# Editing a nanobody against a Sulfobacillus antibiotic biosynthesis monooxygenase

Target, antibiotic biosynthesis monooxygenase from Sulfobacillus (possibly a single domain): MVVLTAHYVTRPEDTDAILTDLATMTELVRMHEPGCAEYRVLRRVDQPHELLLYEAYQDQAALEAHSATAYFQEIVLGRIVPRLISRERTLWTVAGDPV

Starting nanobody (residues numbered sequentially along each chain): QVQLQESGGGLVQAGGSLRLSCAVSGIISTDYHVYWYRQAPGKQRELVAIILSTGGAFYADSAKGRFTISRDNTKNTVYLQMDNLKPEDTAVYYCNARRKAEKYWGQGTQVTVSS

Backbone model:
Amino acid sequence: MVVLTAHYVTRPEDTDAILTDLATMTELVRMHEPGCAEYRVLRRVDQPHELLLYEAYQDQAALEAHSATAYFQEIVLGRIVPRLISRERTLWTVAGDPV
Amino acid sequence: QVQLQESGGGLVQAGGSLRLSCAVSGIISTDYHVYWYRQAPGKQRELVAIILSTGGAFYADSAKGRFTISRDNTKNTVYLQMDNLKPEDTAVYYCNARRKAEKYWGQGTQVTVSS
Repeated sequence: MVVLTAHYVTRPEDTDAILTDLATMTELVRMHEPGCAEYRVLRRVDQPHELLLYEAYQDQAALEAHSATAYFQEIVLGRIVPRLISRERTLWTVAGDPV
Repeated sequence: QVQLQESGGGLVQAGGSLRLSCAVSGIISTDYHVYWYRQAPGKQRELVAIILSTGGAFYADSAKGRFTISRDNTKNTVYLQMDNLKPEDTAVYYCNARRKAEKYWGQGTQVTVSS
């Protein structure tokens, strides 16, 4: 299990449009990516323009397949990322899982 | 006020074609995506196709290669061209438009494919 977190800082005027694009991503991931176990979009309670994506993939190959999809390239890289103030990504493994 | 009206459904023989229309009152802008869903009796509603505000189109596996989603900005209308129709495509088809946090649904149009 490979877990990715992505912390997005958005301009407040862009947050709702980015959330709409992320809802579209969520639908496409569910439709096309059986190797993605979790794809969750979280909104920070006290800073509602900050988002956290929690993504769990069966393995590294599933994560790479996600990044290679046409819709990731168009929606995330083409529409979302250019609007972000910042984007920080961190990779995790499940604590206690074999390396 | 955004309103959606589907049309173009009907009865067609297997192997035939239909073109569904989703007329959107208001402007389809860069922040508007349109989804086609379908629901057969006793089944869960399923996503068929998506067209982004930029024109990018994506399809469910059941529709890929047979259905084409497109948009005409001069008419504020999104189309679903359905070719090589099969009896399992029989359903009520709905369009859904999403703009920021807002979601709008049409009333649905019936597609019936006879064998």

All structures and binding changes were computed rather than measured, and reflect how a structure prediction model judged each variant's interface.

## Step 1: His33→Gly + Ile50→Ala + Gly56→Ala + Phe58→Leu

In the binder's CDR1, His33 had hydrogen-bonded to target Asp21. In CDR2, Ile50 lay against target Thr24 and Leu28, Gly56 grazed Glu74, and Phe58 covered Leu28, Ala70 and Tyr71.

The variant was a far poorer predicted binder and could not be placed reliably, so the starting design remained the incumbent. Shrinking three contacting side chains probably removed both a polar anchor and much nonpolar surface.

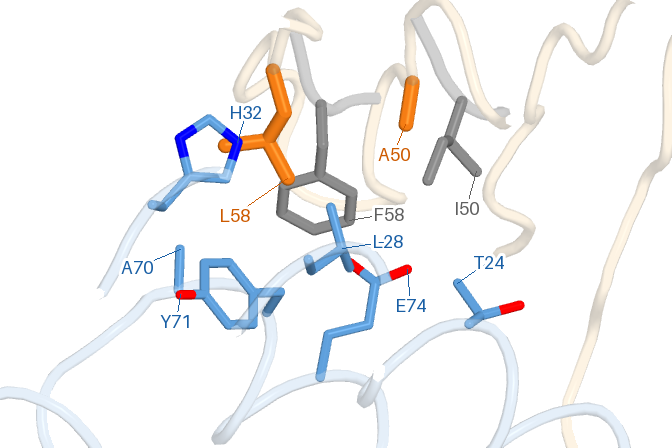
Phe58→Leu and Ile50→Ala near target Thr24, Leu28 and Tyr71, with old side chains gray, new ones orange and target residues blue. Only one of the repeated predictions is pictured each time, with dashes for its possible hydrogen bonds; the text counts only contacts that most of the models share.

## Step 2: Asp31→Gln + Leu52→Phe

Binder Asp31 in CDR1 had only brushed target Arg79, while Leu52 in CDR2 rested on target Glu74 and Ile75.

A plain predicted loss followed, and the pair was dropped. The pose became uncertain, leaving no contacts to interpret. A rigid phenyl ring may have fitted less well than leucine, but the two edits could not be separated.

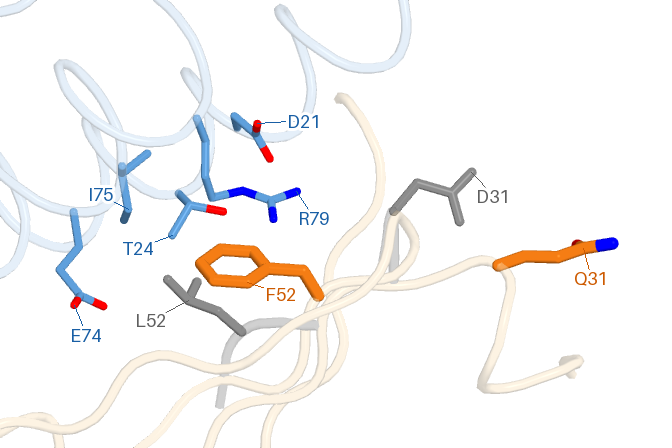
Leu52→Phe and Asp31→Gln with target Glu74, Ile75 and Arg79.

## Step 3: Asp31→Met + Lys100→Ala

Binder Asp31 again started at the fringe of target Arg79. Lys100 in CDR3 had leaned on target Ala17 and made a backbone hydrogen bond to Thr20.

The predicted gain was large, and this variant became the incumbent. Met31 lightly touched target Thr20, while Ala100 kept the backbone bond and settled against Asp16. Binder His33 gained contact with Thr20, and Tyr35 added a bond to the Thr24 backbone and contact with Glu27. In CDR2, Leu52 left target Glu74, and the Ser53–Arg79 and Thr54–Glu74 hydrogen bonds disappeared. A small residue at 100 may have let the binder sit closer along the helix carrying Thr20 and Thr24, though this step alone could not divide the credit.

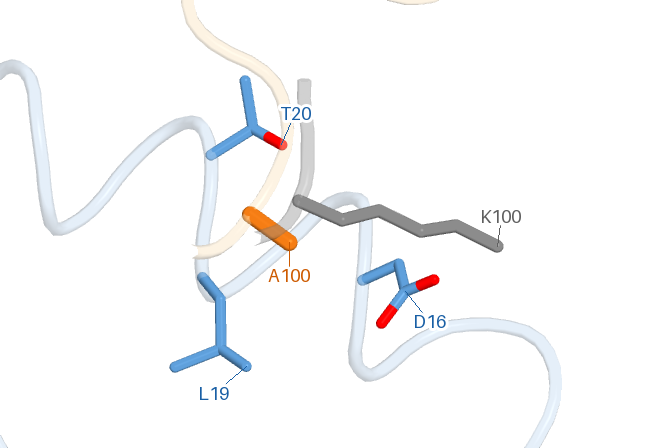
Lys100→Ala beside target Asp16, Leu19 and Thr20, with the old binder laid onto the new pose.

## Step 4: Thr54→Asn

In the incumbent, Thr54 of CDR2 hydrogen-bonded to target Arg79.

The variant was a better predicted binder and took over as incumbent. Asn54 only skimmed Arg79, so the contacts did not explain the gain. The lost hydrogen bond was evidently dispensable.

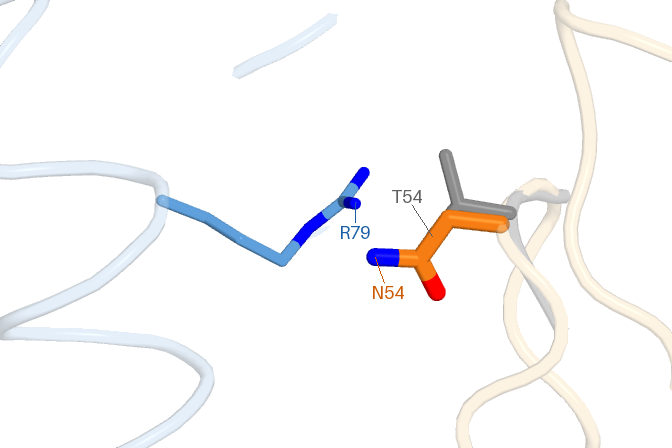
Thr54→Asn next to target Arg79.

## Step 5: Tyr35→Leu + Arg99→His

Binder Tyr35 had hydrogen-bonded to both the side chain and backbone of target Thr24, with its ring against Thr24 and Glu27. Arg99 in CDR3 had marginal contact with target Thr20.

These edits brought a large predicted loss and were discarded. Leu35 scarcely reached Glu27, His99 had no lasting contact, and the pose shifted. Binder His33 moved from Thr20 to Arg79, and Ile50 and Leu52 both left Thr24. New contacts from binder Tyr37 to Glu27 and Leu52 to Glu74 did not compensate. Leucine lacks tyrosine's reach and hydroxyl, so losing the hold on Thr24 was the likelier cause.

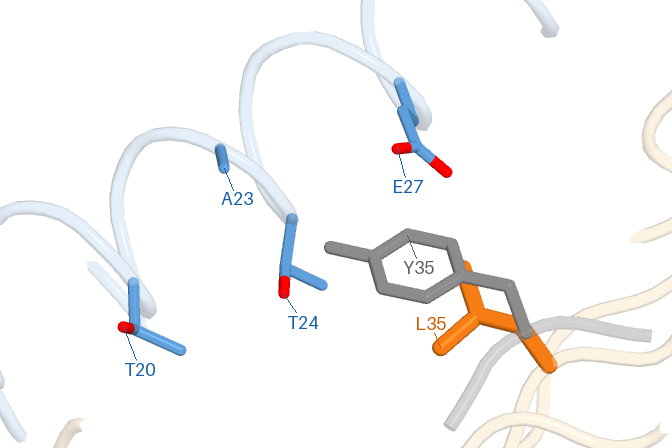
Tyr35→Leu facing target Ala23, Thr24 and Glu27.

## Step 6: Tyr35→Ser + Phe58→Trp

Binder Tyr35 held target Thr24 and Glu27 as before, and Phe58 now lay across target Leu28, Tyr71 and Ile75.

Predicted binding fell sharply, no dependable pose emerged, and the incumbent stayed. Serine has a hydroxyl but is probably too short to put it where tyrosine did. Tryptophan may also have crowded the nonpolar patch.

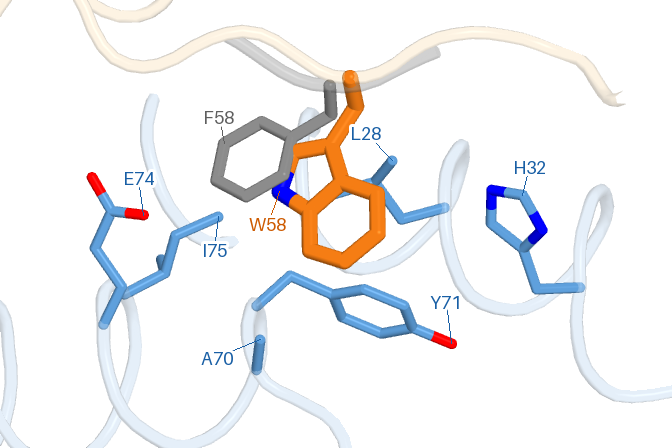
Phe58→Trp among target Leu28, Tyr71 and Ile75.

## Step 7: Ile50→Thr + Leu52→Tyr + Tyr59→Asp + Arg98→Tyr

In CDR2, Ile50 had contacted target Thr24 and Leu28, Leu52 had contacted Thr24, Ile75 and Arg79, and Tyr59 made a backbone hydrogen bond to His32. Arg98 in CDR3 formed a salt bridge with target Glu27.

The result was a much poorer predicted binder, which was set aside. Its placement was unreliable. Adding polarity to two nonpolar contacts while removing a charge pair offered several possible causes, none isolated.

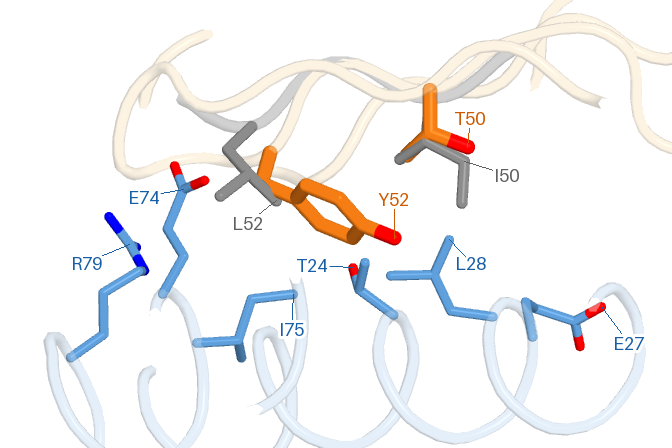
Leu52→Tyr and Ile50→Thr near target Thr24, Leu28 and Ile75, with the variant laid onto the earlier design's pose.

## Step 8: Met31→Tyr + Tyr32→Glu + His33→Ser + Tyr59→Met

Binder Met31 and Tyr32 had each grazed target Thr20, while His33 pressed against it and hydrogen-bonded to Asp21. Binder Tyr59 had its backbone bond to target His32.

The incumbent survived, as the variant showed a large predicted loss. Binder Glu32 reached target Ala17 and made a backbone hydrogen bond with Arg79, but Tyr31 had no stable contact. Ser33 only brushed Thr20 and Thr24, and Met59 only brushed target Met31 and His32. Binder Tyr35, Leu52 and Phe58 also lost contact with Glu27, Thr24 and Ile75, respectively. Giving up the Asp21 and His32 bonds plausibly loosened the whole interface.

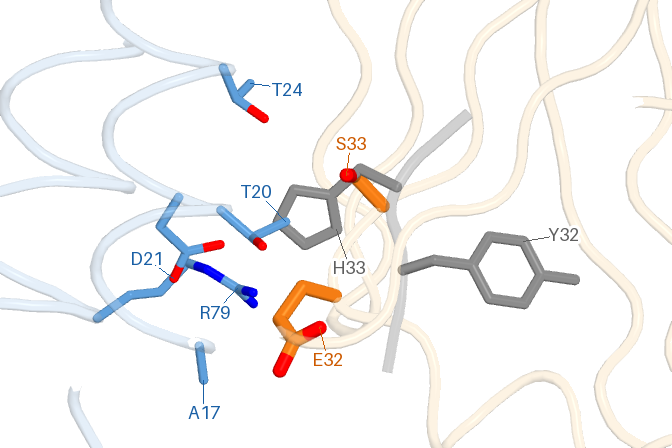
His33→Ser and Tyr32→Glu with target Ala17, Thr20, Asp21 and Arg79.

## Step 9: Thr30→Ser + Gly56→Val + Arg99→Tyr + Ala101→Val

Binder Thr30 in CDR1 and Ala101 in CDR3 had no persistent target contacts. Gly56 and Arg99 sat at the margins of target Glu74 and Thr20, respectively.

Together the edits gave a plain predicted gain, and all four entered the incumbent. Val56 rested on target Glu74 and Tyr99 on Asp16. Val101 grazed target Leu19 as Ala100 lost contact with it, and Ser30 stayed clear of the target. Adding surface at the rim while sparing the central contacts may have helped, although no single edit could be credited.

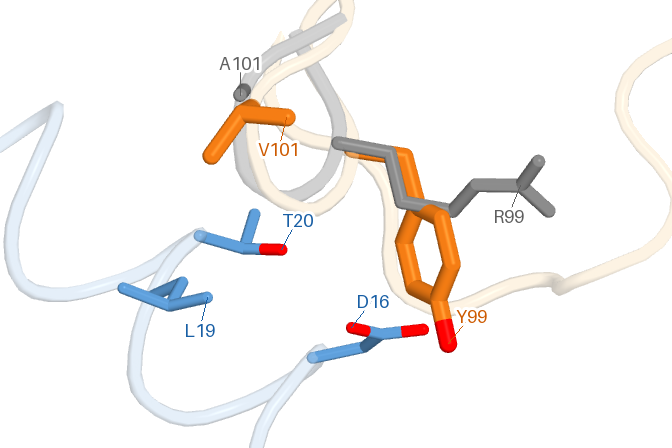
Arg99→Tyr and Ala101→Val near target Asp16, Leu19 and Thr20.

## Step 10: Ser53→Ile

Ser53 in CDR2 had made only glancing contact with target Arg79.

Predicted binding was essentially unchanged, and serine was retained. Ile53 engaged Arg79 just as lightly, while binder Met31 gained contact with target Ala17 and Thr20. Position 53 seemed too peripheral for extra nonpolar bulk to matter.

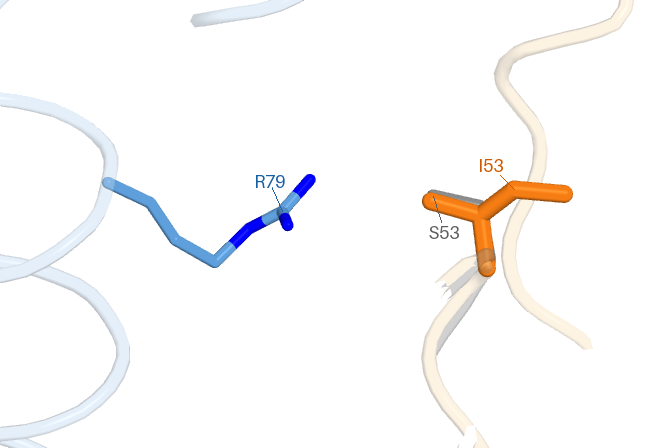
Ser53→Ile beside target Arg79.

## Step 11: Val56→Gly

This reversion removed the binder side chain that lay against target Glu74.

There was neither a clear predicted gain nor a loss, so the incumbent kept Val56. Glycine merely skimmed Glu74. The valine contact therefore appeared to add little, and the gain in step 9 more likely came from the other edits.

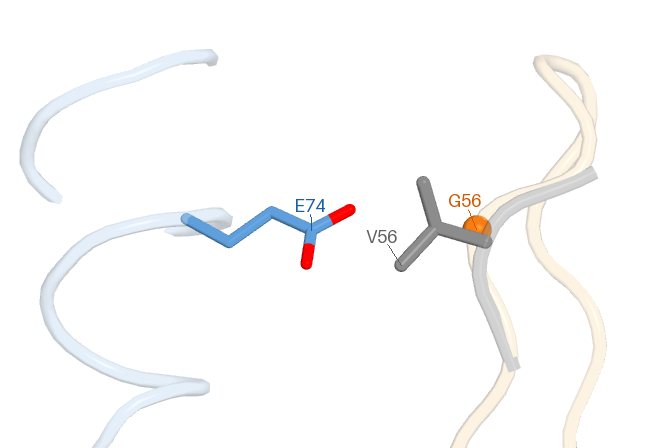
Val56→Gly beside target Glu74.

## Step 12: Ser53→Asp + Arg98→Asn + Tyr99→His + Ala100→Lys

Binder Ser53 had brushed target Arg79, and Arg98 was salt-bridged to Glu27. Tyr99 and Ala100 both lay against target Asp16, with the Ala100 backbone bonded to Thr20.

The variant was a far poorer predicted binder and was not kept. Asp53 formed a salt bridge with Arg79 and Lys100 retained the backbone bond, but Asn98 and His99 made only faint contacts, and positions 99 and 100 both left Asp16. Binder Lys103 and Tyr37 picked up Glu27 and Val101 met Leu19, while Leu52 lost Thr24. The new salt bridges apparently could not make up for a disturbed CDR3.

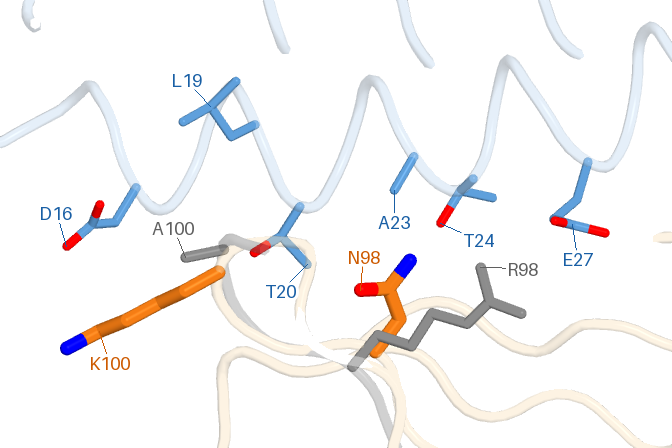
Ala100→Lys and Arg98→Asn along target Asp16, Thr20, Thr24 and Glu27.

## Step 13: Ala100→Lys

Here lysine returned on its own, replacing the binder alanine that touched target Asp16 and made a backbone bond to Thr20.

This single edit produced a large predicted loss, and Ala100 stayed. Lys100 kept both interactions, but neighboring Tyr99 lost its contact with Asp16. Although a positive charge might seem suited to an aspartate, the long side chain probably hindered the loop's fit. That suggested Lys100→Ala had contributed to the gain in step 3, and that lysine had contributed to the loss in step 12.

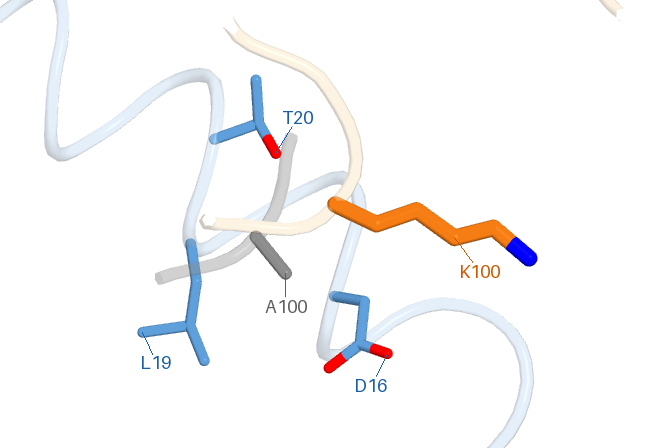
Ala100→Lys near target Asp16, Leu19 and Thr20.

## Step 14: Ile50→Leu + Asn54→Met

Binder Ile50 had sat against target Thr24 and Leu28, and Asn54 lightly touched Glu74 and Arg79.

A steep predicted loss left the incumbent in place. The model could not settle on a pose. Leucine matches isoleucine in size but branches differently, so shape may matter at 50, though Met54 could also have been responsible.

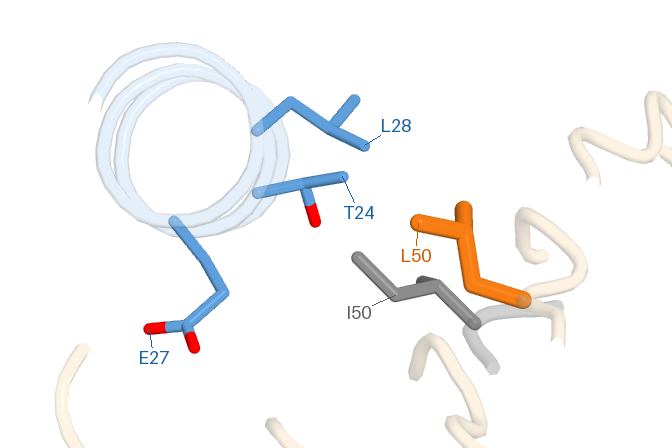
Ile50→Leu facing target Thr24, Glu27 and Leu28.

## Step 15: Tyr35→Arg + Leu52→Tyr + Val56→Asn + Tyr59→Val

Binder Tyr35 had gripped target Thr24 and Glu27, Leu52 touched Thr24 and Ile75, and Val56 touched Glu74. Tyr59 by now only grazed target Met31 and His32.

This too was a much poorer predicted binder, with no trustworthy placement, and was rejected. Arginine could in principle pair with Glu27, but would hardly reproduce tyrosine's fit against Thr24. An aromatic residue at 52 again accompanied a loss, again alongside other edits.

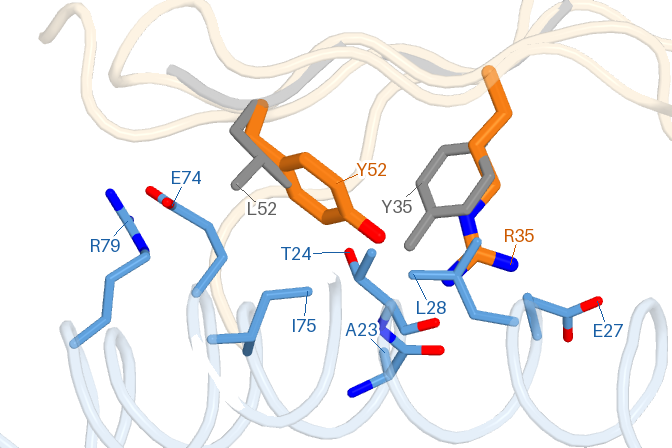
Tyr35→Arg and Leu52→Tyr near target Thr24, Glu27 and Ile75, with the variant laid onto the earlier design's pose.

## Step 16: Phe58→Leu

The ring of binder Phe58 had spanned target Leu28, Tyr71, Glu74 and Ile75.

The predicted loss was large, and phenylalanine was retained. Leu58 only skimmed Leu28, Tyr71 and Ile75, and a new hydrogen bond from binder Tyr37 to Glu27 did not offset this. Being nonpolar was apparently not enough, as the patch seemed to need the ring's breadth.

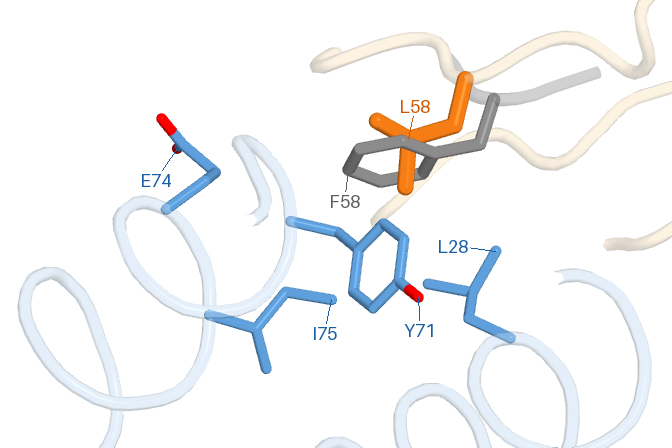
Phe58→Leu among target Leu28, Tyr71, Glu74 and Ile75.

## The final design

The best design was the incumbent from step 9, a far better predicted binder than the start, with a confidently modelled interface. It carried Thr30→Ser + Asp31→Met + Thr54→Asn + Gly56→Val + Arg99→Tyr + Lys100→Ala + Ala101→Val.

Final sequence: QVQLQESGGGLVQAGGSLRLSCAVSGIISSMYHVYWYRQAPGKQRELVAIILSNGVAFYADSAKGRFTISRDNTKNTVYLQMDNLKPEDTAVYYCNARYAVEKYWGQGTQVTVSS

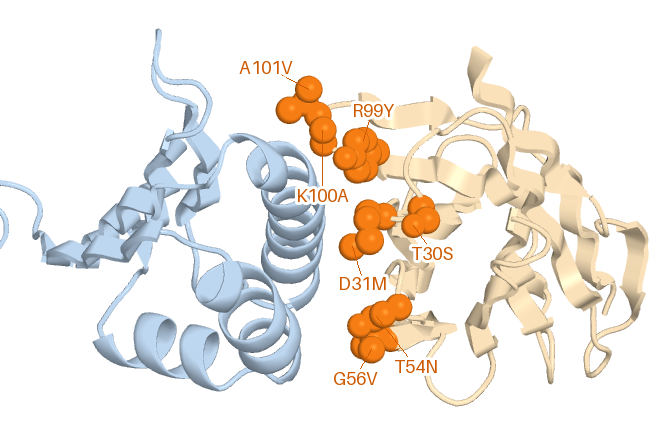
The final complex, with the target pale blue, the binder pale orange and side chains that differ from the start as orange spheres.

## What the predictions favor against this target

The predictions favored a binder lying closely along the helical surface from target Asp16 to Met31 and reaching across to Tyr71 and Ile75. Single edits gave the clearest evidence: binder position 58 preferred phenylalanine to leucine over target Leu28, Tyr71 and Ile75, and position 100 preferred small alanine to lysine beside Asp16 and Thr20.

The modelled interface also rested on binder His33 bonding to target Asp21, Tyr35 offering a ring and hydroxyl to Thr24, and Arg98 pairing with Glu27. Aliphatic Ile50 and Leu52 covered Thr24, Leu28 and Ile75. Every variant that altered one of these was a poorer predicted binder, though always with other edits present. Binder Leu47 against target Met31 and Tyr99 against Asp16 extended the contact at either end.

The rim was more forgiving: isoleucine at 53 and glycine at 56 made little predicted difference, and asparagine was favored over threonine at 54. The predictions argued against shrinking the central aromatic side chains, putting lysine at 100, and giving up established central contacts in exchange for new polar bonds at the edges.